Engineer: An arginine stands in a loop at this site on HypA, a hydrogenase maturation factor from an unclassified Helicobacter, near a helix and strand bearing hydrophobic side chains. The binder is a nanobody, with both chains numbered sequentially.

Target: MHEYSIASHLLSLCEENFEQALKDSAPSTLEKAYISKIVVSIGERSNIEPKLLESAFSILKVESACTKDSILELTKIPLSLKCKECGFTFHSTTSPLCPNCHSTNTDIVDGREIRLEKLEIEN

Starting binder: QVQLVESGGGLVQSGDSLRLSCTASGRISGFFRMGWYRQAPGKRRELVADIDFFGDTDYADSVKGRFTISRDNTKDTVYLQMNSLKPEDTAVYYCNALEFFRSGDYWGKGTQVTVSS

Here is the predicted structure of the unmutated complex.
């Protein structure tokens, strides 16, 4: 199950970041601190189904004290290309053709990954 | 912290095959996407092939039907099987990997592939 594996990676990353944040804070924050919101962006061409990821994480998050009361917020990363000839950046899902100079020499520069954008920690 | 180590390059004749592999070491949370790029002298680094965690692949047109990318998620390893090699495939081949949930990527040092006619 693809989304379960992704949700498991997300949980591990949340735990790692939470522990690091507490190291950078006063020790007294340990008692009540928790992750309240997790913002993840999903690339249009990442092959990740947002609803399935949300469902998988809702199950896994209760396994850890720092995430059990967290809310997962998902946003979209549009597929973005950049023309290597003229530098024009554009969105397209069907063609590598640059709308500015008509070159096909374009690279995908965004929209294939999944990113952790933000962790909100409350105390 | 994370290192990508390529192997399998070398000097071969036109029509031969080579298999490249790239293994990640260090502190790893897993890779969402792994792939191969190449750079010939005087040219830009170009994508050869990549493969995501789910096995979905993308290939440069110049290598379709000749090259096959695969990965072993349990070993953090990506492979490139290169068949029917041509002199124009001569380049330094670089492993590239993108971790889950992180911006930016890792690059190997590269391995030379030389195809003589």
């Amino acid at each position: 199950m693809h989304e379960y594996s992704i949700a498991s990676h997300l949980l591990s990353l949340c735990e790692e970041n939470f522990e690091q944040a507490l190291k950078d804070s006063a020790p007294s924050t340990l008692e009540k601190a928790y992750i309240s919101k997790i913002v993840v962006s999903i690339g249009e061409r990442s092959n990740i189904e947002p609803k399935l990821l949300e469902s998988a994480f809702s199950i896994l998050k209760v396994e850890s004290a720092c995430t059990k009361d967290s809310i997962l917020e998902l946003t979209k990363i549009p597929l973005s290309l950049k023309c290597k000839e003229c530098g024009f950046t554009f969105h397209s899902t069907t063609s590598p053709l640059c709308p500015n100079c008509h070159s096909t020499n374009t690279d995908i520069v965004d929209g294939r990954e999944i990113r952790l954008e933000k962790l909100e920690i409350e105390n | 912290q994370v290192q990508l180590v390529e192997s399998g390059g070398g000097l071969v004749q036109s029509g031969d095959s080579l298999r490249l592999s790239c293994t990640a070491s260090g502190r790893i949370s897993g890779f969402f996407r792994m792939g191969w790029y190449r750079q010939a002298p005087g040219k830009r680094r170009e994508l050869v092939a990549d493969i995501d965690f789910f096995g979905d692949t993308d290939y440069a047109d110049s290598v379709k039907g000749r090259f096959t990318i695969s990965r072993d998620n349990t070993k953090d390893t990506v492979y490139l099987q290169m068949n029917s090699l041509k002199p124009e495939d001569t380049a330094v081949y670089y492993c590239n990997a993108l971790e889950f949930f992180r911006s930016g990527d890792y690059w190997g040092k590269g391995t030379q592939v030389t195809v003589s006619s």

Analyst: That arginine is the target's R112. Every structure and binding effect we discuss is computed, not measured.

Engineer: What does the binder mutation L98I do? L98, in CDR3, rests against the target's E113.

Analyst: Predicted binding is improved, and this mutant becomes the parent, the design that carries forward. I98 only grazes E113, so contacts don't explain the gain. Its branched side chain may suit the local backbone.

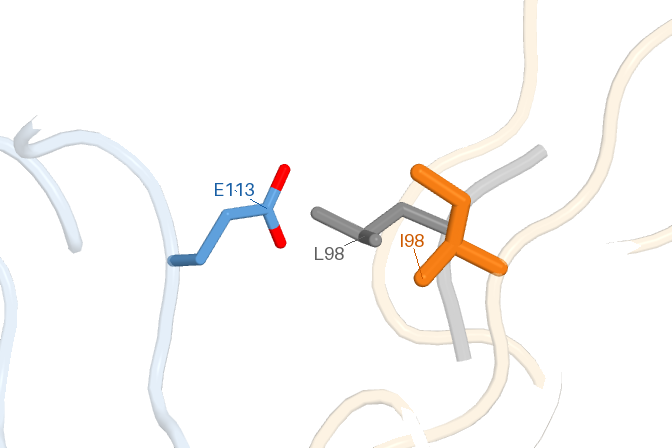
L98I beside target E113, with the old side chain gray, the new one orange and the target's residues blue. The close-ups each come from a single predicted structure, whose polar contacts are dashed; some don't hold up in repeat predictions, and the text doesn't count them.

Engineer: And G30A in CDR1? G30 just brushes the target's H9.

Analyst: Predicted affinity is lower, so G30 stays. Alanine lies against H9, but the binder's F54 loses target I48. Even a methyl group may shift how the loops sit.

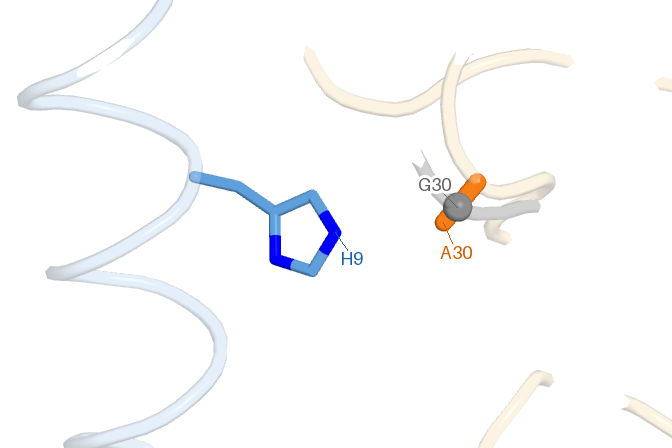
G30A beside target H9.

Engineer: F32W enlarges a CDR1 ring that lies against target S46 and I48.

Analyst: Predicted binding is essentially unchanged, and the parent keeps F32. Tryptophan holds both contacts, reaches E113 and hydrogen-bonds to the R112 backbone. There seems to be room for a larger aromatic, with no net benefit.

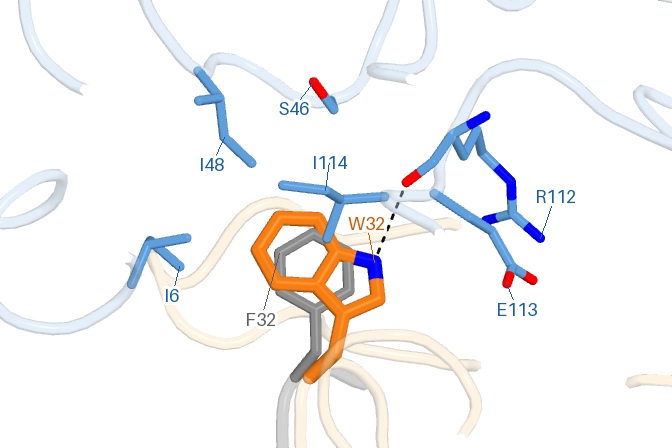
F32W with target S46, I48, R112 and E113.

Engineer: D50, in CDR2, forms a salt bridge with target R112. What about D50N?

Analyst: The mutant is expected to be a weaker binder and is dropped. N50 has no lasting contact with the target. Asparagine is nearly the same size but neutral, so the charge probably matters.

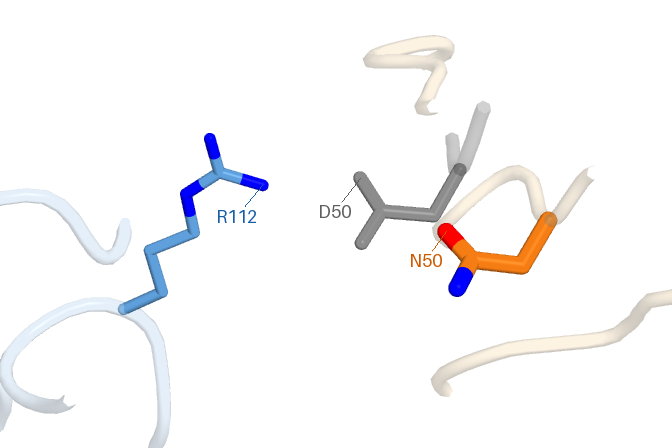
D50N beside target R112.

Engineer: How does F100M fare? F100, in CDR3, leans on I6 and H9 of the target helix.

Analyst: Predicted affinity is higher, making this the parent. M100 keeps both contacts, while the binder's F32 gains I114, F53 gains I6 and I98 settles against E113. Flexible methionine may let its neighbors fit more closely than a rigid ring does.

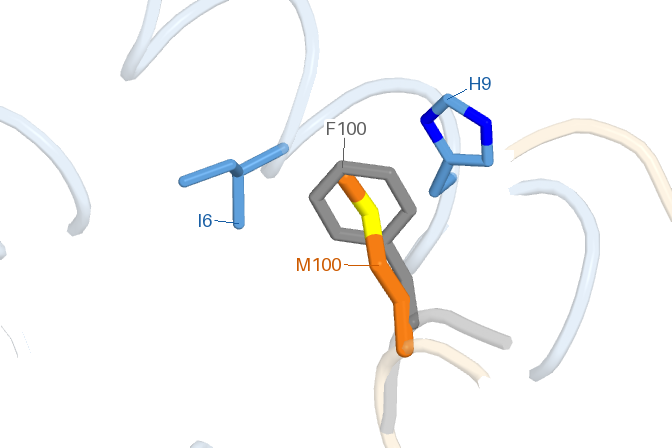
F100M with target I6 and H9.

Engineer: Take G30T with F101V. G30 skims target H9. F101 contacts I6, H9, L10, L13, V40, I114 and L116, and its backbone hydrogen-bonds to those of I114 and L116.

Analyst: Predicted binding is sharply reduced, and neither is kept. No reliable bound arrangement emerges. Valine may underfill the hydrophobic pocket and threonine may crowd H9, but their effects can't be separated.

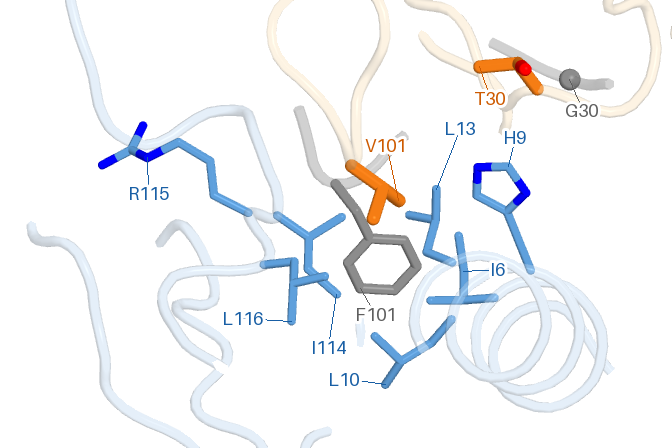
F101V, paired with G30T, with target H9, L10, L13, I114 and L116.

Engineer: What of F32R with D50E? F32 touches target S46, I48, E113 and I114, and D50 pairs with R112.

Analyst: Predicted affinity is lower, so the parent stands. E50 keeps the salt bridge. R32 hydrogen-bonds to the S46 and R112 backbones but gives up I48, E113 and I114, and the binder's D56 loses its bond to N47. Lost hydrophobic contact could be the cost, though the longer acid may contribute.

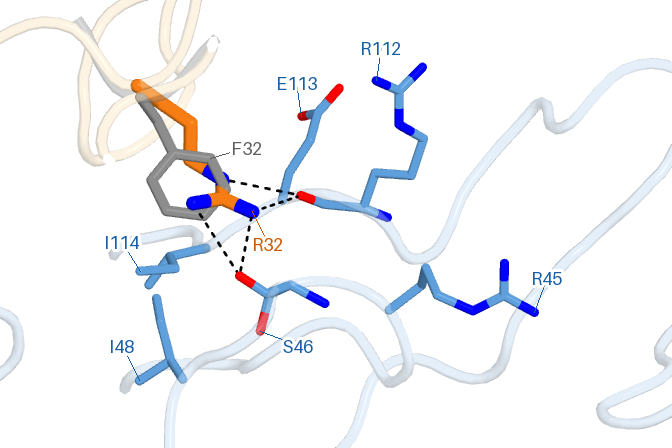
F32R, paired with D50E, with target S46, I48, R112 and I114.

Engineer: And D50N alone on this parent, where D50 still bridges to target R112?

Analyst: Predicted binding is reduced, and D50 stays. N50 hardly reaches R112, and the binder's R33 stops lying against that arginine. The acid may help two positive side chains sit together.

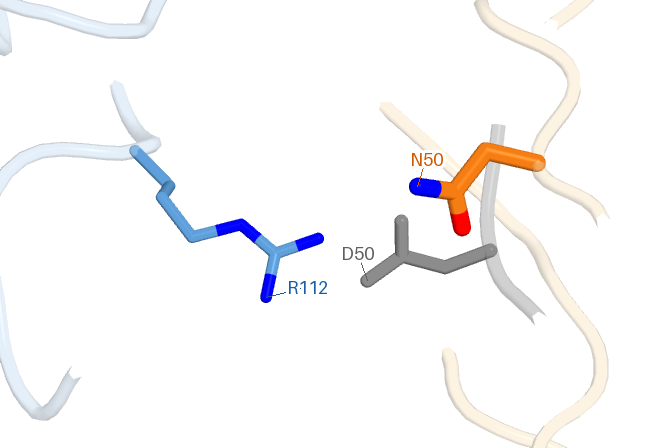
D50N near target R112.

Engineer: Consider D52E with M100Q. D52, in CDR2, lightly touches target S46 and N47, while M100 covers I6 and H9.

Analyst: This is expected to be a much weaker binder and is discarded. The complex is too uncertain to read contacts from. Polar glutamine may suit I6 poorly, or glutamate may be too long for its place.

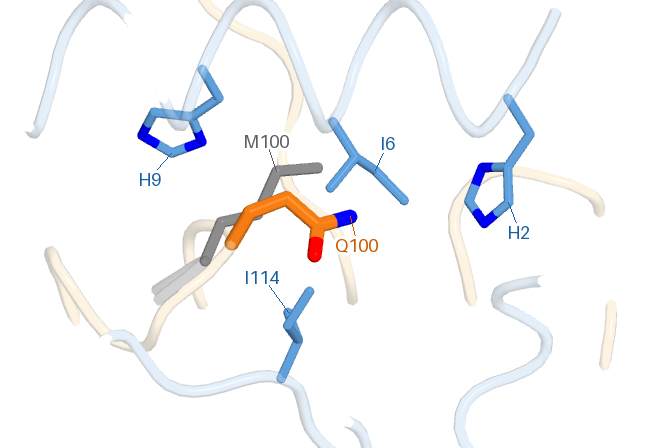
M100Q, paired with D52E, with target I6 and H9.

Engineer: D58E lengthens a CDR2 acid that only grazes target R112.

Analyst: Predicted affinity is about the same, so D58 remains. E58 forms a salt bridge with target R45, but the binder loses the links from S29 to H9, F53 to I6 and R102 to E16. Gain and losses may cancel.

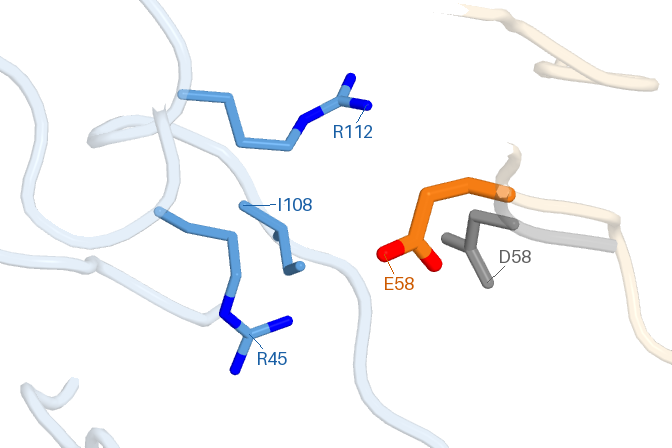
D58E with target R45 and R112.

Engineer: How about T57P with R102Y? T57, in CDR2, makes no consistent target contact, and R102, in CDR3, has a salt bridge to E16.

Analyst: Predicted binding is improved, and both enter the parent. Y102 gives up the bridge, lies against E113 and takes over F101's backbone hydrogen bond to I114. P57 stays clear of the target. Tyrosine may fit the strand better, or proline may stiffen CDR2, so neither gets sole credit.

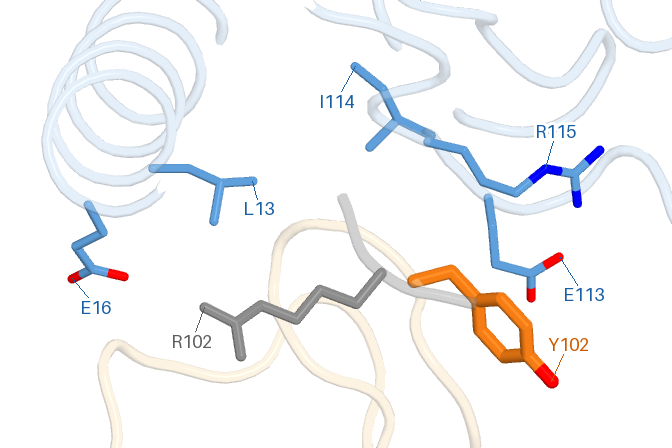
R102Y, paired with T57P, with target E16, E113 and I114.

Engineer: In this parent D52 hydrogen-bonds to target N47. What does D52P do?

Analyst: Predicted affinity is far lower, with no dependable placement of the binder, and the mutant is dropped. Proline removes a polar side chain and restricts the backbone, possibly distorting CDR2.

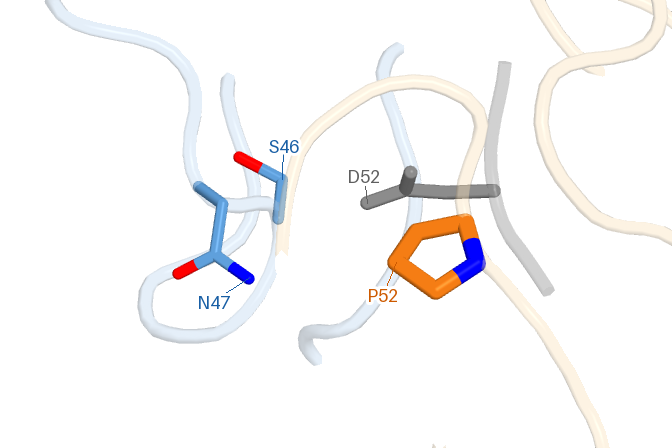
D52P with target S46 and N47.

Engineer: Now R33N with I98S. R33, in CDR1, lies along target R112 despite their like charges, bonds to its backbone and forms a salt bridge with E113. I98 rests against E113.

Analyst: A weaker binder is expected, so both are left behind. N33 keeps only the backbone bond, and S98 hydrogen-bonds to E113. The binder's D58 loses a bridge to R112, and F101 loses I6 and V40. Small polar groups apparently can't replace the combined charge and bulk.

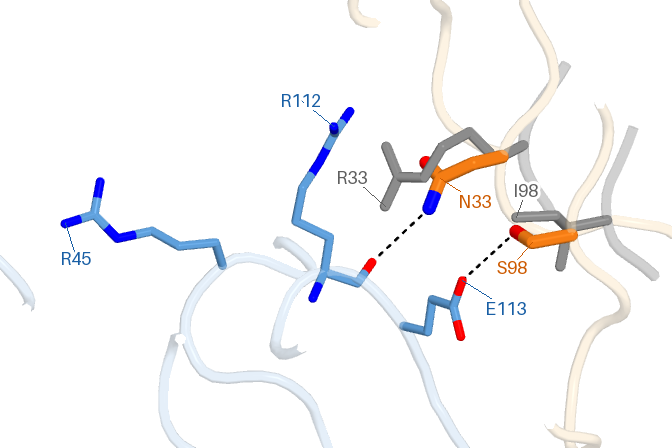
R33N and I98S with target R112 and E113.

Engineer: What happens with D50N plus I98F? D50 pairs with target R112, and I98 touches E113.

Analyst: Predicted binding is greatly reduced, and the parent is retained. N50 scarcely meets R112. F98 still touches E113, but F101 loses I6, V40 and R115. D50N alone cost less in earlier parents, so the bulky ring may add harm by displacing CDR3.

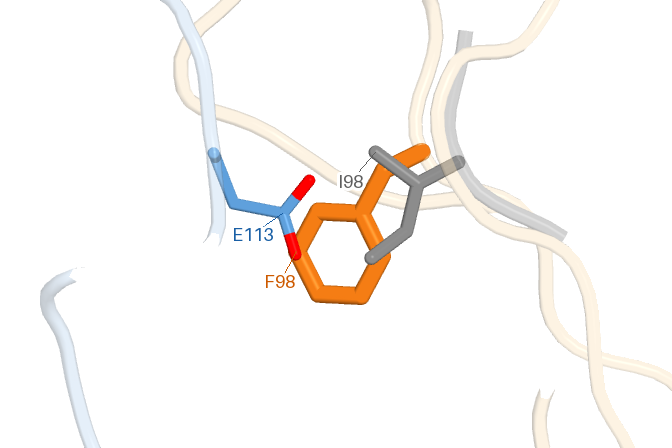
I98F, paired with D50N, beside target E113.

Engineer: And F32R with F54Y? F32 contacts target I6, S46 and I48, while F54, in CDR2, contacts H2, I6, N47 and I48.

Analyst: Predicted affinity is lower, and both phenylalanines stay. R32 bonds to the S46 and R112 backbones and bridges to E113, while Y54 retains only H2. The new polar links seem a poor trade for covering I6 and I48.

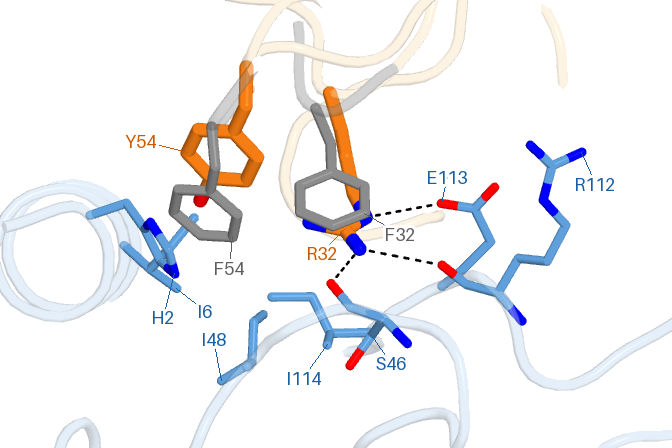
F32R and F54Y with target H2, I6, S46, I48 and E113.

Engineer: Suppose F54Y comes with Y102W. F54 has those same contacts, and Y102 touches target E113 and bonds to the I114 backbone.

Analyst: Predicted binding is reduced, so neither is adopted. Y54 keeps its contacts and adds a hydrogen bond to E3. W102 keeps the backbone bond but swaps E113 for R115, and the binder's F32 loses I6. These contacts don't clearly explain the decline.

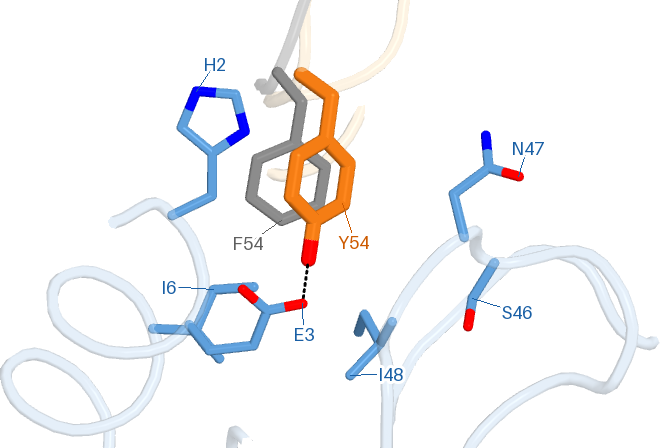
F54Y, paired with Y102W, with target H2, E3, I6, N47 and I48.

Engineer: What about D52N with S103G? D52 hydrogen-bonds to target N47, and S103, in CDR3, has no regular contact with the target.

Analyst: This mutant is expected to be a stronger binder and becomes the parent. N52 only brushes S46 and N47, and G103 makes no lasting contact. Elsewhere F32 regains I114, F53 regains I6 and F101 recovers its backbone bond to I114, though it loses I6 and R115. Removing a charge or freeing CDR3 might let the loops settle, but the cause isn't isolated.

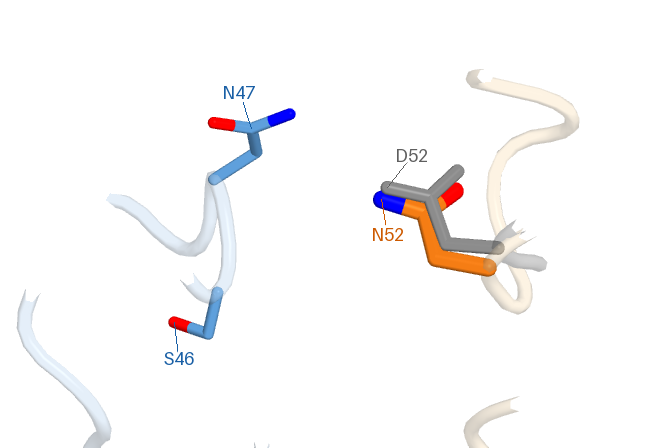
D52N, paired with S103G, with target S46 and N47.

Engineer: How does F101A compare? F101 sits among target H9, L10, L13, V40, I114 and L116, with backbone bonds to the last two.

Analyst: Predicted affinity is lower, and F101 stays. Alanine touches only L13. The binder's M100 picks up L13, I114 and a backbone bond to L116, which may partly compensate, but the pocket appears to need a large side chain.

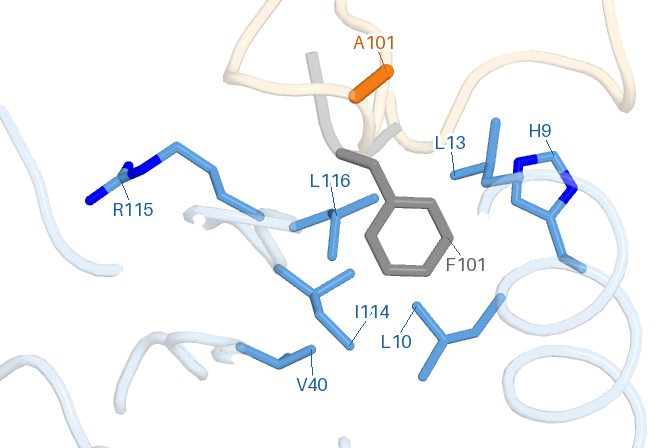
F101A with target H9, L10, L13, V40, I114 and L116.

Engineer: And F54W? Here F54 lies against target H2, I6 and I48.

Analyst: Predicted binding is reduced, so F54 is kept. Tryptophan holds those contacts and adds N47, but the binder's F53 loses S5 and D58 loses its bridge to R112. The larger ring may push the rest of CDR2 out of position.

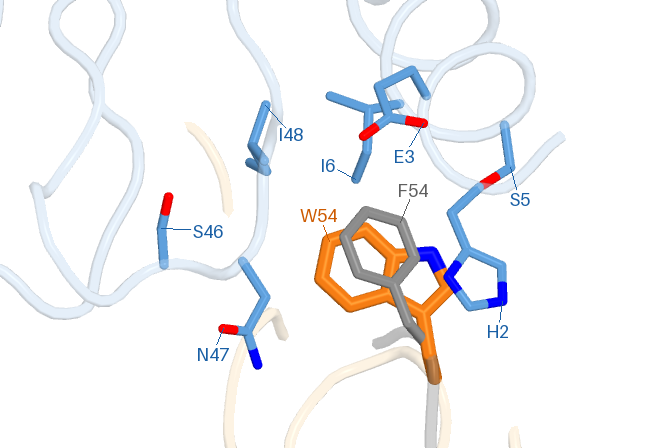
F54W with target H2, I6, N47 and I48.

Engineer: Which design is best overall?

Analyst: The one carrying D52N, T57P, L98I, F100M, R102Y and S103G. Its predicted binding is greatly improved over the start, and its interface is modelled with confidence.

Final binder: QVQLVESGGGLVQSGDSLRLSCTASGRISGFFRMGWYRQAPGKRRELVADINFFGDPDYADSVKGRFTISRDNTKDTVYLQMNSLKPEDTAVYYCNAIEMFYGGDYWGKGTQVTVSS

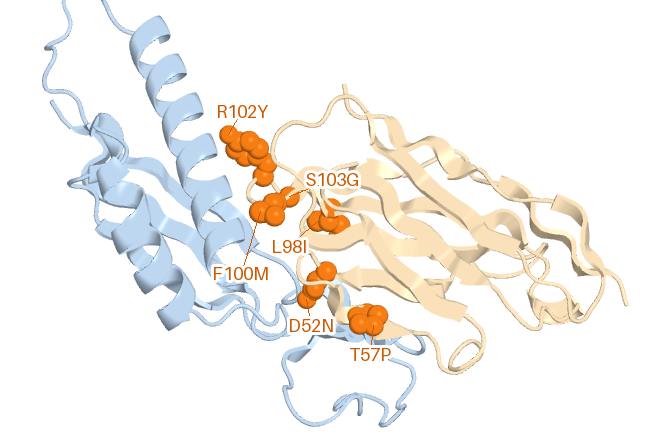
The whole final complex, with the target pale blue, the binder pale orange and the side chains that differ from the start as orange spheres.

Engineer: So what does this target want from a binder?

Analyst: The predictions favor hydrophobic cover beside a charged patch. The binder's F101 fills the pocket around target L10, L13, V40, I114 and L116 and bonds to the strand's backbone. Flexible M100 suits I6 and H9, while F32, F53 and F54 together cover I6, I48 and their neighbors. Position 32 also tolerates tryptophan.

For the target's R112, they favor an acid at binder position 50, supported by D58, with R33 bridging to E113 and D56 bonding to N47. Isoleucine suits position 98. Y102, which ends up against L13 and hydrogen-bonded to N17, belongs to a favored pair, as do P57, N52 and G103, so their individual worth is unknown.

The predictions argue against neutralizing D50, shrinking F101, enlarging G30 or F54, and placing proline at 52. Arginine at 32 is disfavored in both pairings seen. Avoid adding a hydrogen bond or salt bridge at the expense of the hydrophobic fit around it.